The target was a peptidoglycan binding-like domain-containing protein from an unclassified Picosynechococcus.

Target sequence: MAPSTTLQYIEGDLMRGQSVRTLQARLNDFRLLDKPIQVDGVFGRETKLAVMSFQEKRGLKMDGIVGTETTKALSR

Starting antibody Fv, each chain numbered sequentially: VH: EVQLQQSGPELVKPGASVKISCKASGYTFTSYDINWMKQSPEKSLEWIGEIDPEDGDTTDNQKFKAKATLTVDKSSSTAYMQLKSLTSEDSAVYYCARETLQYWGQGTSVTVSS VL: DIVLTQSPASLAVSLGQRATISCRASESVSGEFRTSLQWYQQKPGQPPKVLIYAASNLESGVPARFSGSGSGTDFSLNIHPVEEDDIAMYFCQQNLQTPLTFGGGTKLEIK

Co-folded model of the target and the binder:
Amino acid sequence: MAPSTTLQYIEGDLMRGQSVRTLQARLNDFRLLDKPIQVDGVFGRETKLAVMSFQEKRGLKMDGIVGTETTKALSR
Amino acid sequence: EVQLQQSGPELVKPGASVKISCKASGYTFTSYDINWMKQSPEKSLEWIGEIDPEDGDTTDNQKFKAKATLTVDKSSSTAYMQLKSLTSEDSAVYYCARETLQYWGQGTSVTVSS
Amino acid sequence: DIVLTQSPASLAVSLGQRATISCRASESVSGEFRTSLQWYQQKPGQPPKVLIYAASNLESGVPARFSGSGSGTDFSLNIHPVEEDDIAMYFCQQNLQTPLTFGGGTKLEIK
């Protein structure tokens, strides 16, 4: 069964797990915010902001959602 | 460990072309753009452009657009910069660096002399 | 193009004292998500080495005697206490917009 690849901020029910931890570490390589985000495996508001910053950098839709296009840009 | 290894120094005549290589290791080559910089003898650094190694798309400094051509070879994890129609003003050290300029190659000295 | 103007062009500082290098941008380098200003050290025959990113964040492995401050258009690199190993050129750099640009450099010497 294929796992979901969509990661996003869900207020009140934060997404968690190793895929979020991997994303967070990856985002920090790009120096996307004034401070590195916490690599805690919890998709919080800071992770959303870092995703939006990355999307701007890559000319993608700045929605803070790690869907197909953002995953391809991060994973290449 | 992330490394960018550039090709060796070049001594060339005016009007010639040179192609500088930048071989990447220690990370997934296609995940980060490669930037190129010129450092003249007066120690000023100038950004030449960047290339997306996945599709070869470039963003070029207009000042260098007629001078420099950026390419990549994904199979060898190598970025290239070709400088053409060389003059003495092109004598400099040229660097490649990975986005966001944390990791730099060792530099390639280009000397243009008659 | 965003022009970065460094001052002074050179300075000589006694060991153990404080060195302060200024970088002024012709327009704000504070973007929506971060301040896009970095500081680099370069020794002869070597590539630049990043010291500070996003105006004030110390890069991993860089001694704590280096610090950065500022926002908008006015930035400073501070070195305290100055050590002999700090003899080098120092550059600011912005990546808010293309072309990426560098300051003209500041030469630090020990007197």
């Amino acid at each position: 069964m294929a796992p979901s690849t969509t990661l996003q901020y869900i207020e009140g029910d934060l997404m968690r797990g190793q895929s979020v931890r991997t994303l967070q570490a990856r985002l920090n390589d790009f120096r996307l915010l004034d401070k590195p985000i916490q690599v805690d495996g919890v998709f919080g508001r800071e992770t959303k902001l870092a995703v939006m910053s990355f999307q701007e950098k890559r000319g993608l839709k700045m929605d803070g959602i790690v869907g197909t296009e953002t995953t391809k840009a991060l994973s290449r | 460990e992330v490394q960018l290894q550039q090709s060796g120094p070049e001594l060339v005549k005016p009007g010639a072309s040179v192609k500088i290589s930048c071989k990447a290791s220690g990370y997934t080559f296609t995940s980060y753009d490669i930037n190129w910089m010129k450092q003249s003898p007066e120690k000023s650094l100038e950004w030449i452009g960047e290339i997306d190694p996945e599709d070869g798309d470039t963003t070029d400094n207009q000042k260098f657009k007629a001078k420099a051509t950026l390419t990549v070879d994904k199979s060898s994890s190598t970025a290239y910069m070709q400088l053409k129609s060389l003059t003495s003003e092109d004598s400099a050290v040229y660097y490649c660096a990975r986005e966001t300029l944390q990791y730099w190659g060792q530099g390639t000295s280009v000397t243009v002399s008659s | 193009d965003i022009v970065l103007t460094q001052s002074p062009a050179s300075l000589a500082v006694s060991l153990g004292q404080r060195a302060t290098i200024s970088c002024r941008a012709s327009e704000s380098v504070s973007g929506e998500f971060r301040t896009s200003l970095q500081w680099y050290q370069q020794k002869p025959g070597q590539p630049p080495k990043v010291l500070i990113y996003a105006a004030s964040n110390l890069e991993s492995g860089v001694p704590a005697r280096f610090s950065g401050s500022g926002s908008g258009t006015d930035f400073s690199l501070n070195i305290h206490p100055v050590e002999e190993d700090d003899i080098a050129m120092y550059f600011c750099q912005q990546n808010l917009q293309t072309p990426l640009t560098f300051g003209g450099g500041t030469k630090l010497e020990i007197k």

Every structure and binding outcome here came from prediction, and nothing was measured.

## Round 1: Heavy-chain Y32F

We begin with heavy-chain Y32F, in CDR-H1, which scored about level with the starting design. Tyrosine had hydrogen-bonded to the target's R26 and D29 while resting against D29 and F30. Phenylalanine gave up those bonds but lay against R26, D29 and F30, so the ring probably mattered more than the hydroxyl. The starting design remained the incumbent.

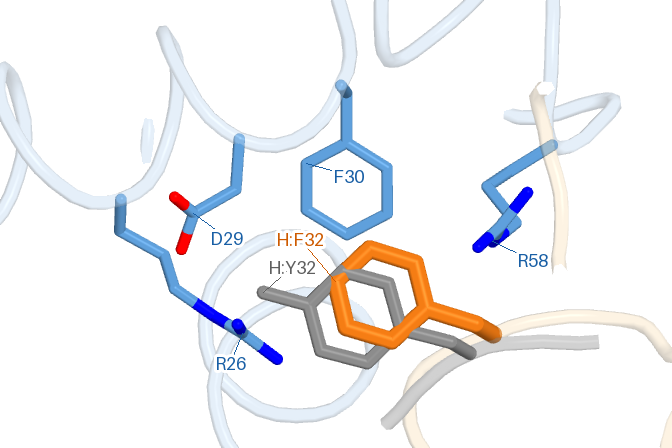
Heavy-chain Y32F near target R26, D29, F30 and R58, with the old side chain gray, the new one orange and target residues blue. These views use one predicted model apiece and draw its polar contacts as dashes; the text goes by what most predictions agree on, which may be fewer bonds.

## Round 2: Light-chain R34P

Light-chain R34P, in CDR-L1, was far less likely to bind, by the model. Arginine had run along the target's L32, L33 and D34 and hydrogen-bonded to the backbone of target R31. With proline, the complex could not be placed reliably. Proline lacks that reach, cannot donate the bond and restricts the backbone, and any of these could have been responsible. Arginine stayed.

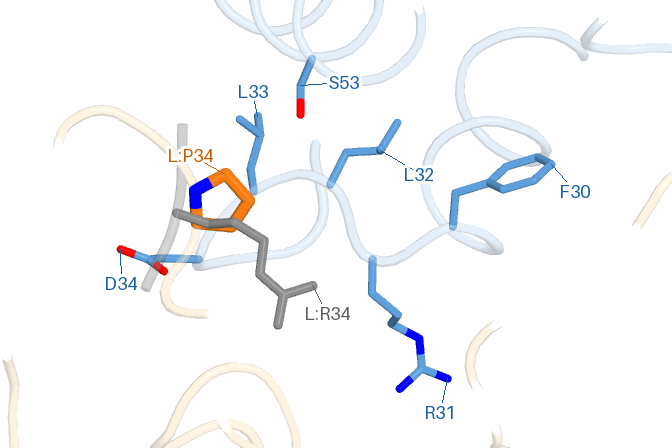
Light-chain R34P beside target F30 through D34 and S53.

## Round 3: Heavy-chain R98K

In CDR-H3, heavy-chain R98K scored above the incumbent and replaced it. Neither arginine nor lysine kept a steady hold on the target. Elsewhere, though, heavy-chain D33 gained a salt bridge to target R58, and heavy-chain T100 came up against target R31. The slimmer lysine may have let the loops settle differently, but its own contacts offered no explanation.

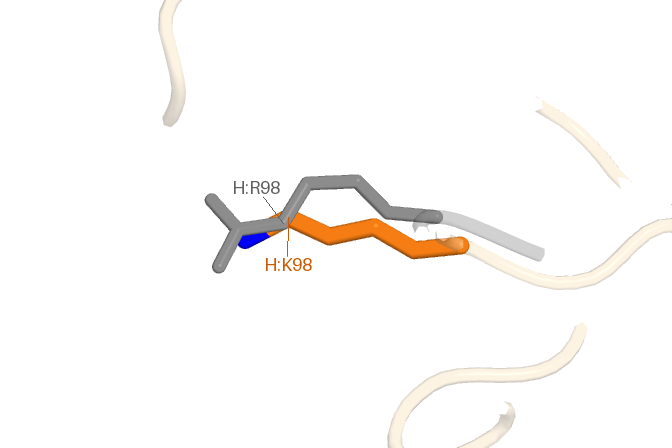
Heavy-chain R98K, with no target residue near enough to draw.

## Round 4: Light-chain F33H

Back in CDR-L1, light-chain F33H scored below the incumbent. Phenylalanine had nestled among the target's L33, M52, S53, E56 and M62. Histidine kept S53 and hydrogen-bonded to E56, but lost the leucine and methionines. A polar bond was apparently poor compensation for that hydrophobic contact, and the change was dropped.

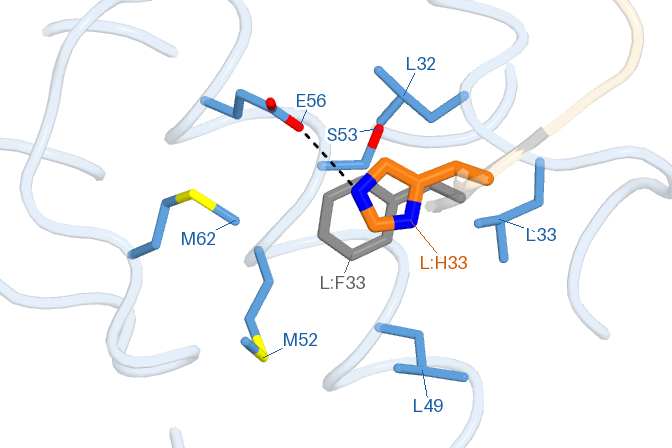
Light-chain F33H among target L33, M52, S53, E56, M62 and their neighbors.

## Round 5: Light-chain F33V

With light-chain F33V, the design scored far below the incumbent. The model no longer found a dependable arrangement for the complex. Valine is hydrophobic, but probably too short to span target L33, M52 and M62 as the ring had. Together with histidine, it suggested that this patch needed both size and nonpolar character, and phenylalanine stayed.

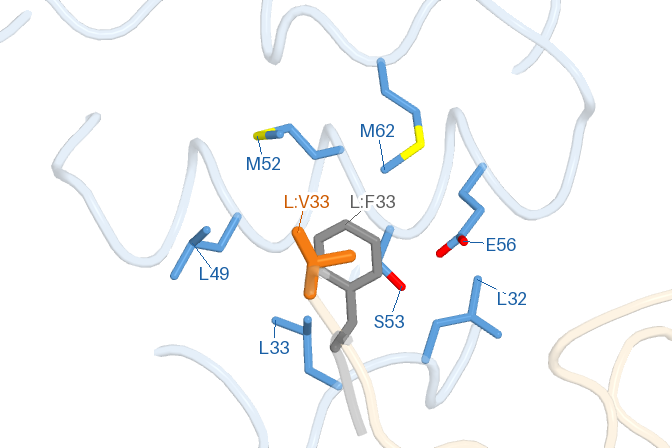
Light-chain F33V facing target L33, M52, S53, E56 and M62.

## Round 6: Light-chain Y53R

A framework change, light-chain Y53R, made binding much less likely, by the model. Tyrosine had lain against target R31, and aromatic rings make good partners for arginine. The variant's position on the target was uncertain, but bringing one positive charge toward another was a plausible cause. The incumbent stood.

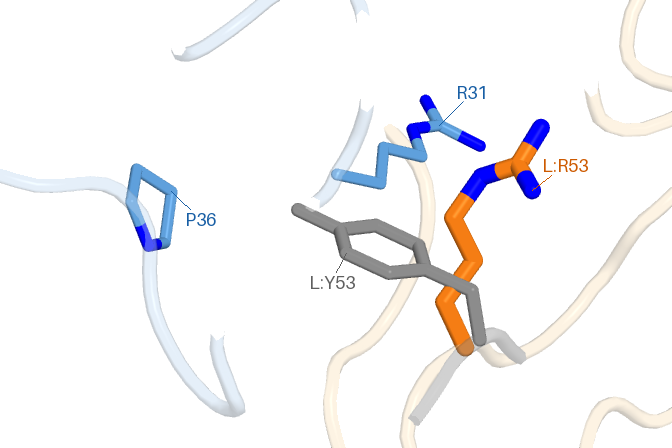
Light-chain Y53R, overlaid on the earlier design's pose, with target R31 and P36.

## Round 7: Light-chain E59W

Light-chain E59W, in CDR-L2, also scored far below the incumbent. Glutamate had formed a salt bridge with that same target R31, and tryptophan yielded no trustworthy complex. Losing the charge pair, adding a bulky ring, or both could account for this. Glutamate was kept.

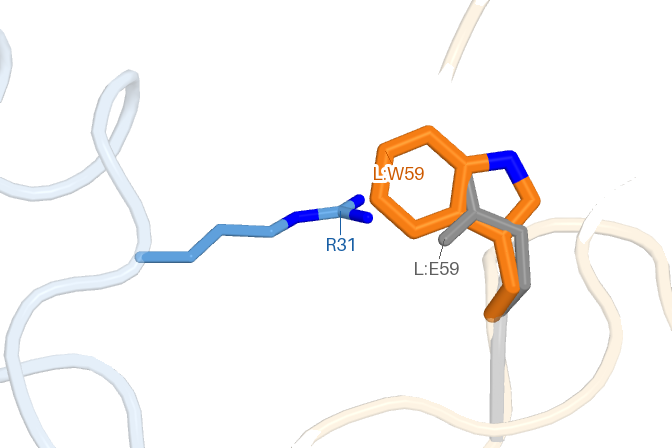
Light-chain E59W, overlaid on the earlier design's pose, with target R31.

## Round 8: Heavy-chain T100E

Heavy-chain T100E, in CDR-H3, left the design about as likely to bind, by the model. Like threonine, glutamate sat against the target's F30 and R31, and it added a salt bridge to K57. Light-chain R34 also gained contact with target R31. These additions brought no clear benefit, perhaps because a charged group pays to shed its water. Threonine stayed.

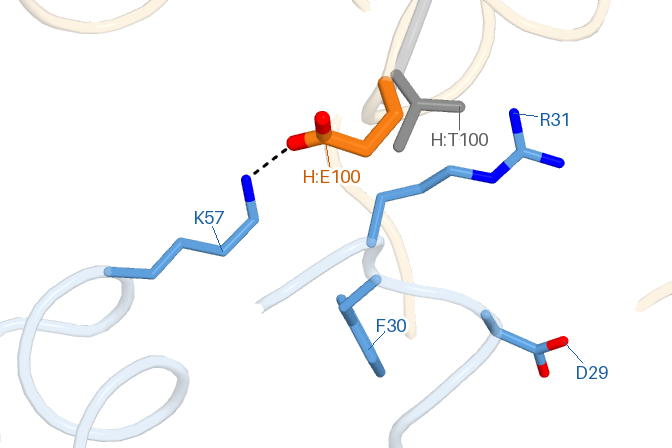
Heavy-chain T100E with target D29, F30, R31 and K57.

## Round 9: Light-chain N57I

The design carrying light-chain N57I, in CDR-L2, scored below the incumbent and was set aside. Asparagine had hydrogen-bonded to the backbone of target D34. Isoleucine, with no polar group to offer, only grazed that residue. Meanwhile light-chain R34 ended up near target K57, positive against positive. Both the lost bond and that repulsion may have contributed.

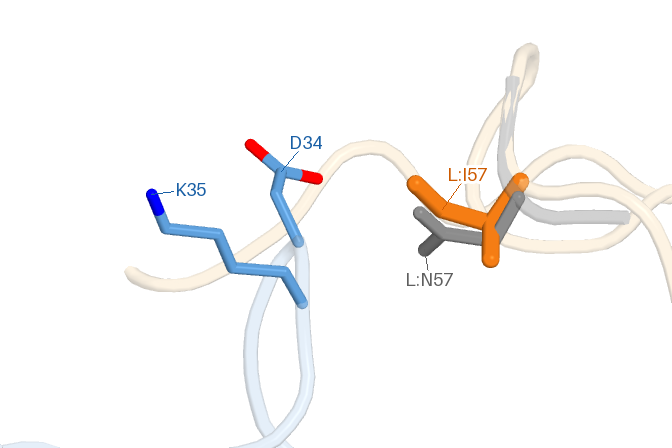
Light-chain N57I beside target D34 and K35.

## Round 10: Heavy-chain E99F

By the model, heavy-chain E99F was far less likely to bind. This CDR-H3 glutamate had done two jobs, leaning on the target's F30 and K57 while forming salt bridges with K57 and R58. Phenylalanine left the model unsure how the partners fitted together. Presumably a large neutral ring could not replace an acid between those positive charges, and the incumbent held.

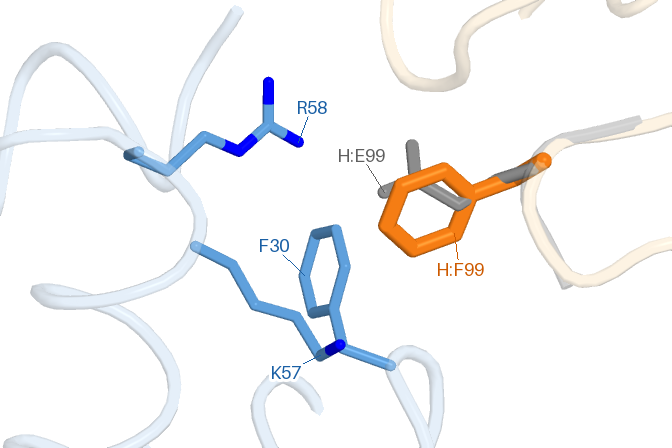
Heavy-chain E99F with target F30, K57 and R58.

## Round 11: Light-chain E32K

Light-chain E32K, in CDR-L1, was more likely to bind, by the model. Glutamate had sat close to target E56, one negative charge facing another. Lysine formed a salt bridge with it instead, and turning repulsion into attraction was the likely explanation. This design, which still carried heavy-chain R98K, became the incumbent.

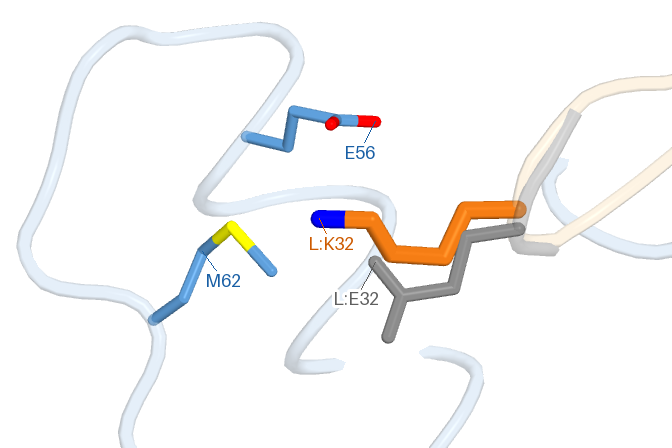
Light-chain E32K with target E56 and M62.

## Round 12: Light-chain F33H

Light-chain F33H came up again, now next to that lysine, and scored far below the incumbent. Of phenylalanine's partners, histidine retained only target S53, this time with no bond to E56. Across the interface, target R76 lost a backbone hydrogen bond from heavy-chain T30 and a salt bridge with heavy-chain D33. The hydrophobic patch may therefore have helped seat the whole antibody. Phenylalanine remained.

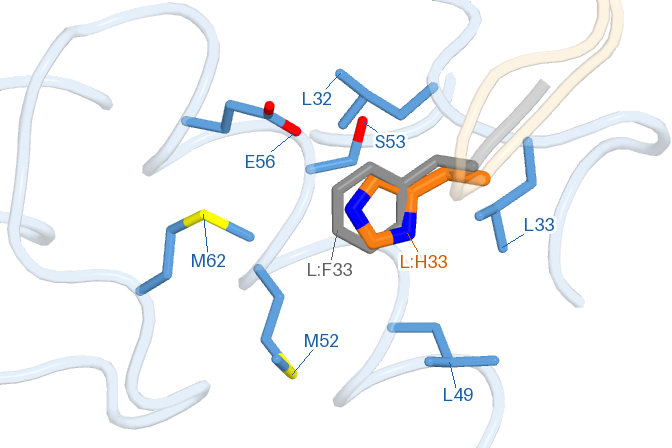
Light-chain F33H with target L33, M52, S53, E56, M62 and nearby residues.

## Round 13: Heavy-chain E54S

In CDR-H2, heavy-chain E54S scored above the incumbent and was carried forward. Glutamate had touched target R76 without forming a salt bridge, and serine touched it too. Elsewhere, heavy-chain D33 lost its bridge to target R58. These contacts did not explain the gain, although removing an unpaired acid near heavy-chain D52 might have eased local repulsion.

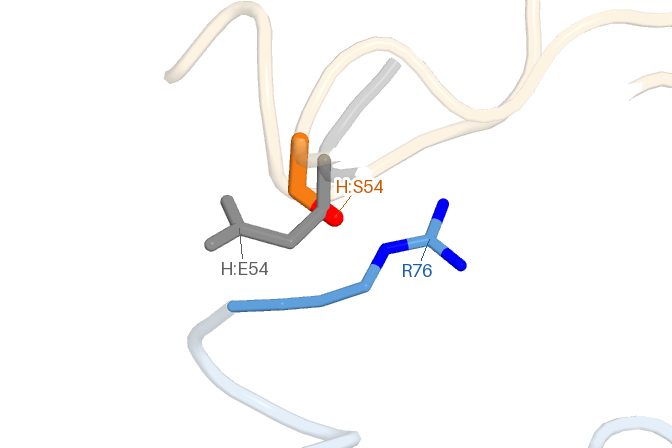
Heavy-chain E54S beside target R76.

## Round 14: Heavy-chain D52Y

Heavy-chain D52Y, also in CDR-H2, fell far below the incumbent. Aspartate had rested against target R76 and formed a salt bridge with it. Tyrosine instead met target R58 and hydrogen-bonded to the backbone of target A73. Heavy-chain D33 switched its bridge from R76 to R58, and heavy-chain T30 lost its hydrogen bond to R76. The new contacts apparently could not make up for releasing that arginine, so aspartate stayed.

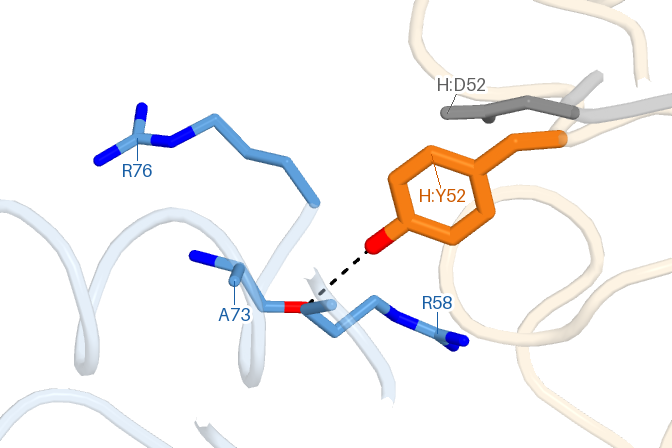
Heavy-chain D52Y with target R58, A73 and R76.

## Round 15: Heavy-chain T100A

Heavy-chain T100A made the design much less likely to bind, by the model, and was not kept. Alanine still touched target R31 but no longer reached F30. Heavy-chain Q102 gained a hydrogen bond to the backbone of target D29, while heavy-chain S31 lost its bond to target R58 and heavy-chain E99 lost its close packing against target K57. Since glutamate had been tolerated here, the likely requirement was enough side chain to reach F30.

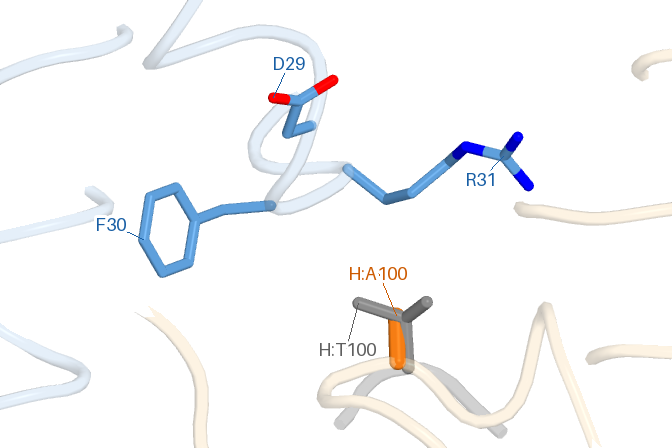
Heavy-chain T100A with target D29, F30 and R31.

## What the predictions favored

The best design overall came from round 13 and combined heavy-chain R98K, heavy-chain E54S and light-chain E32K. It scored far above the start, with a confidently modelled interface.

Its sequence was: VH: EVQLQQSGPELVKPGASVKISCKASGYTFTSYDINWMKQSPEKSLEWIGEIDPSDGDTTDNQKFKAKATLTVDKSSSTAYMQLKSLTSEDSAVYYCAKETLQYWGQGTSVTVSS VL: DIVLTQSPASLAVSLGQRATISCRASESVSGKFRTSLQWYQQKPGQPPKVLIYAASNLESGVPARFSGSGSGTDFSLNIHPVEEDDIAMYFCQQNLQTPLTFGGGTKLEIK

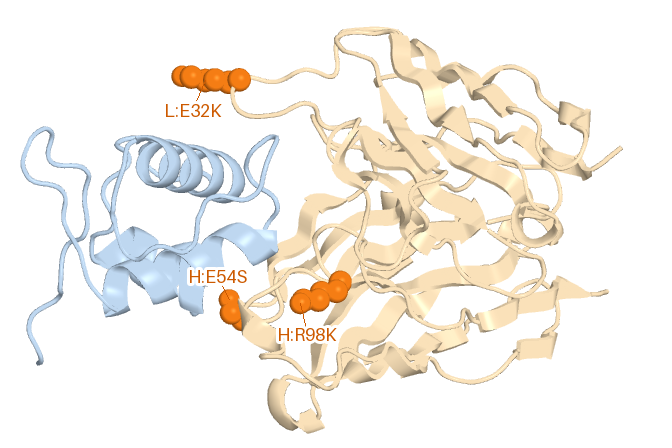
The whole final complex, with the target pale blue, the binder pale orange and side chains that differ from the start as orange spheres.

So what did this target want? The predictions favored acids facing its basic residues: heavy-chain E99 for K57 and R58, heavy-chain D33 and D52 for R76, and light-chain E59 for R31. More acid was not automatically better, since glutamate added nothing clear at heavy-chain 100 and serine outscored it at heavy-chain 54. Near target E56, lysine was preferred at light-chain 32. Its salt bridge was not evident in the final model, so removing the repulsion may have been the lasting benefit. Lysine was also preferred at heavy-chain 98, apparently indirectly.

The predictions also favored a large nonpolar ring at light-chain 33 for target L33, M52 and M62, and tyrosine at light-chain 53 against target R31. Target F30 was served by either ring tried at heavy-chain 32 and by something larger than alanine at heavy-chain 100. Light-chain R34 and N57 supplied hydrogen bonds to the backbone of the target's R31 to D34 loop.

The changes to avoid, by the model, were swapping salt-bridging acids for aromatic rings, shrinking the side chains that met hydrophobic surfaces or making the light-chain 33 ring polar, removing those backbone-bonding groups, and setting like charges face to face.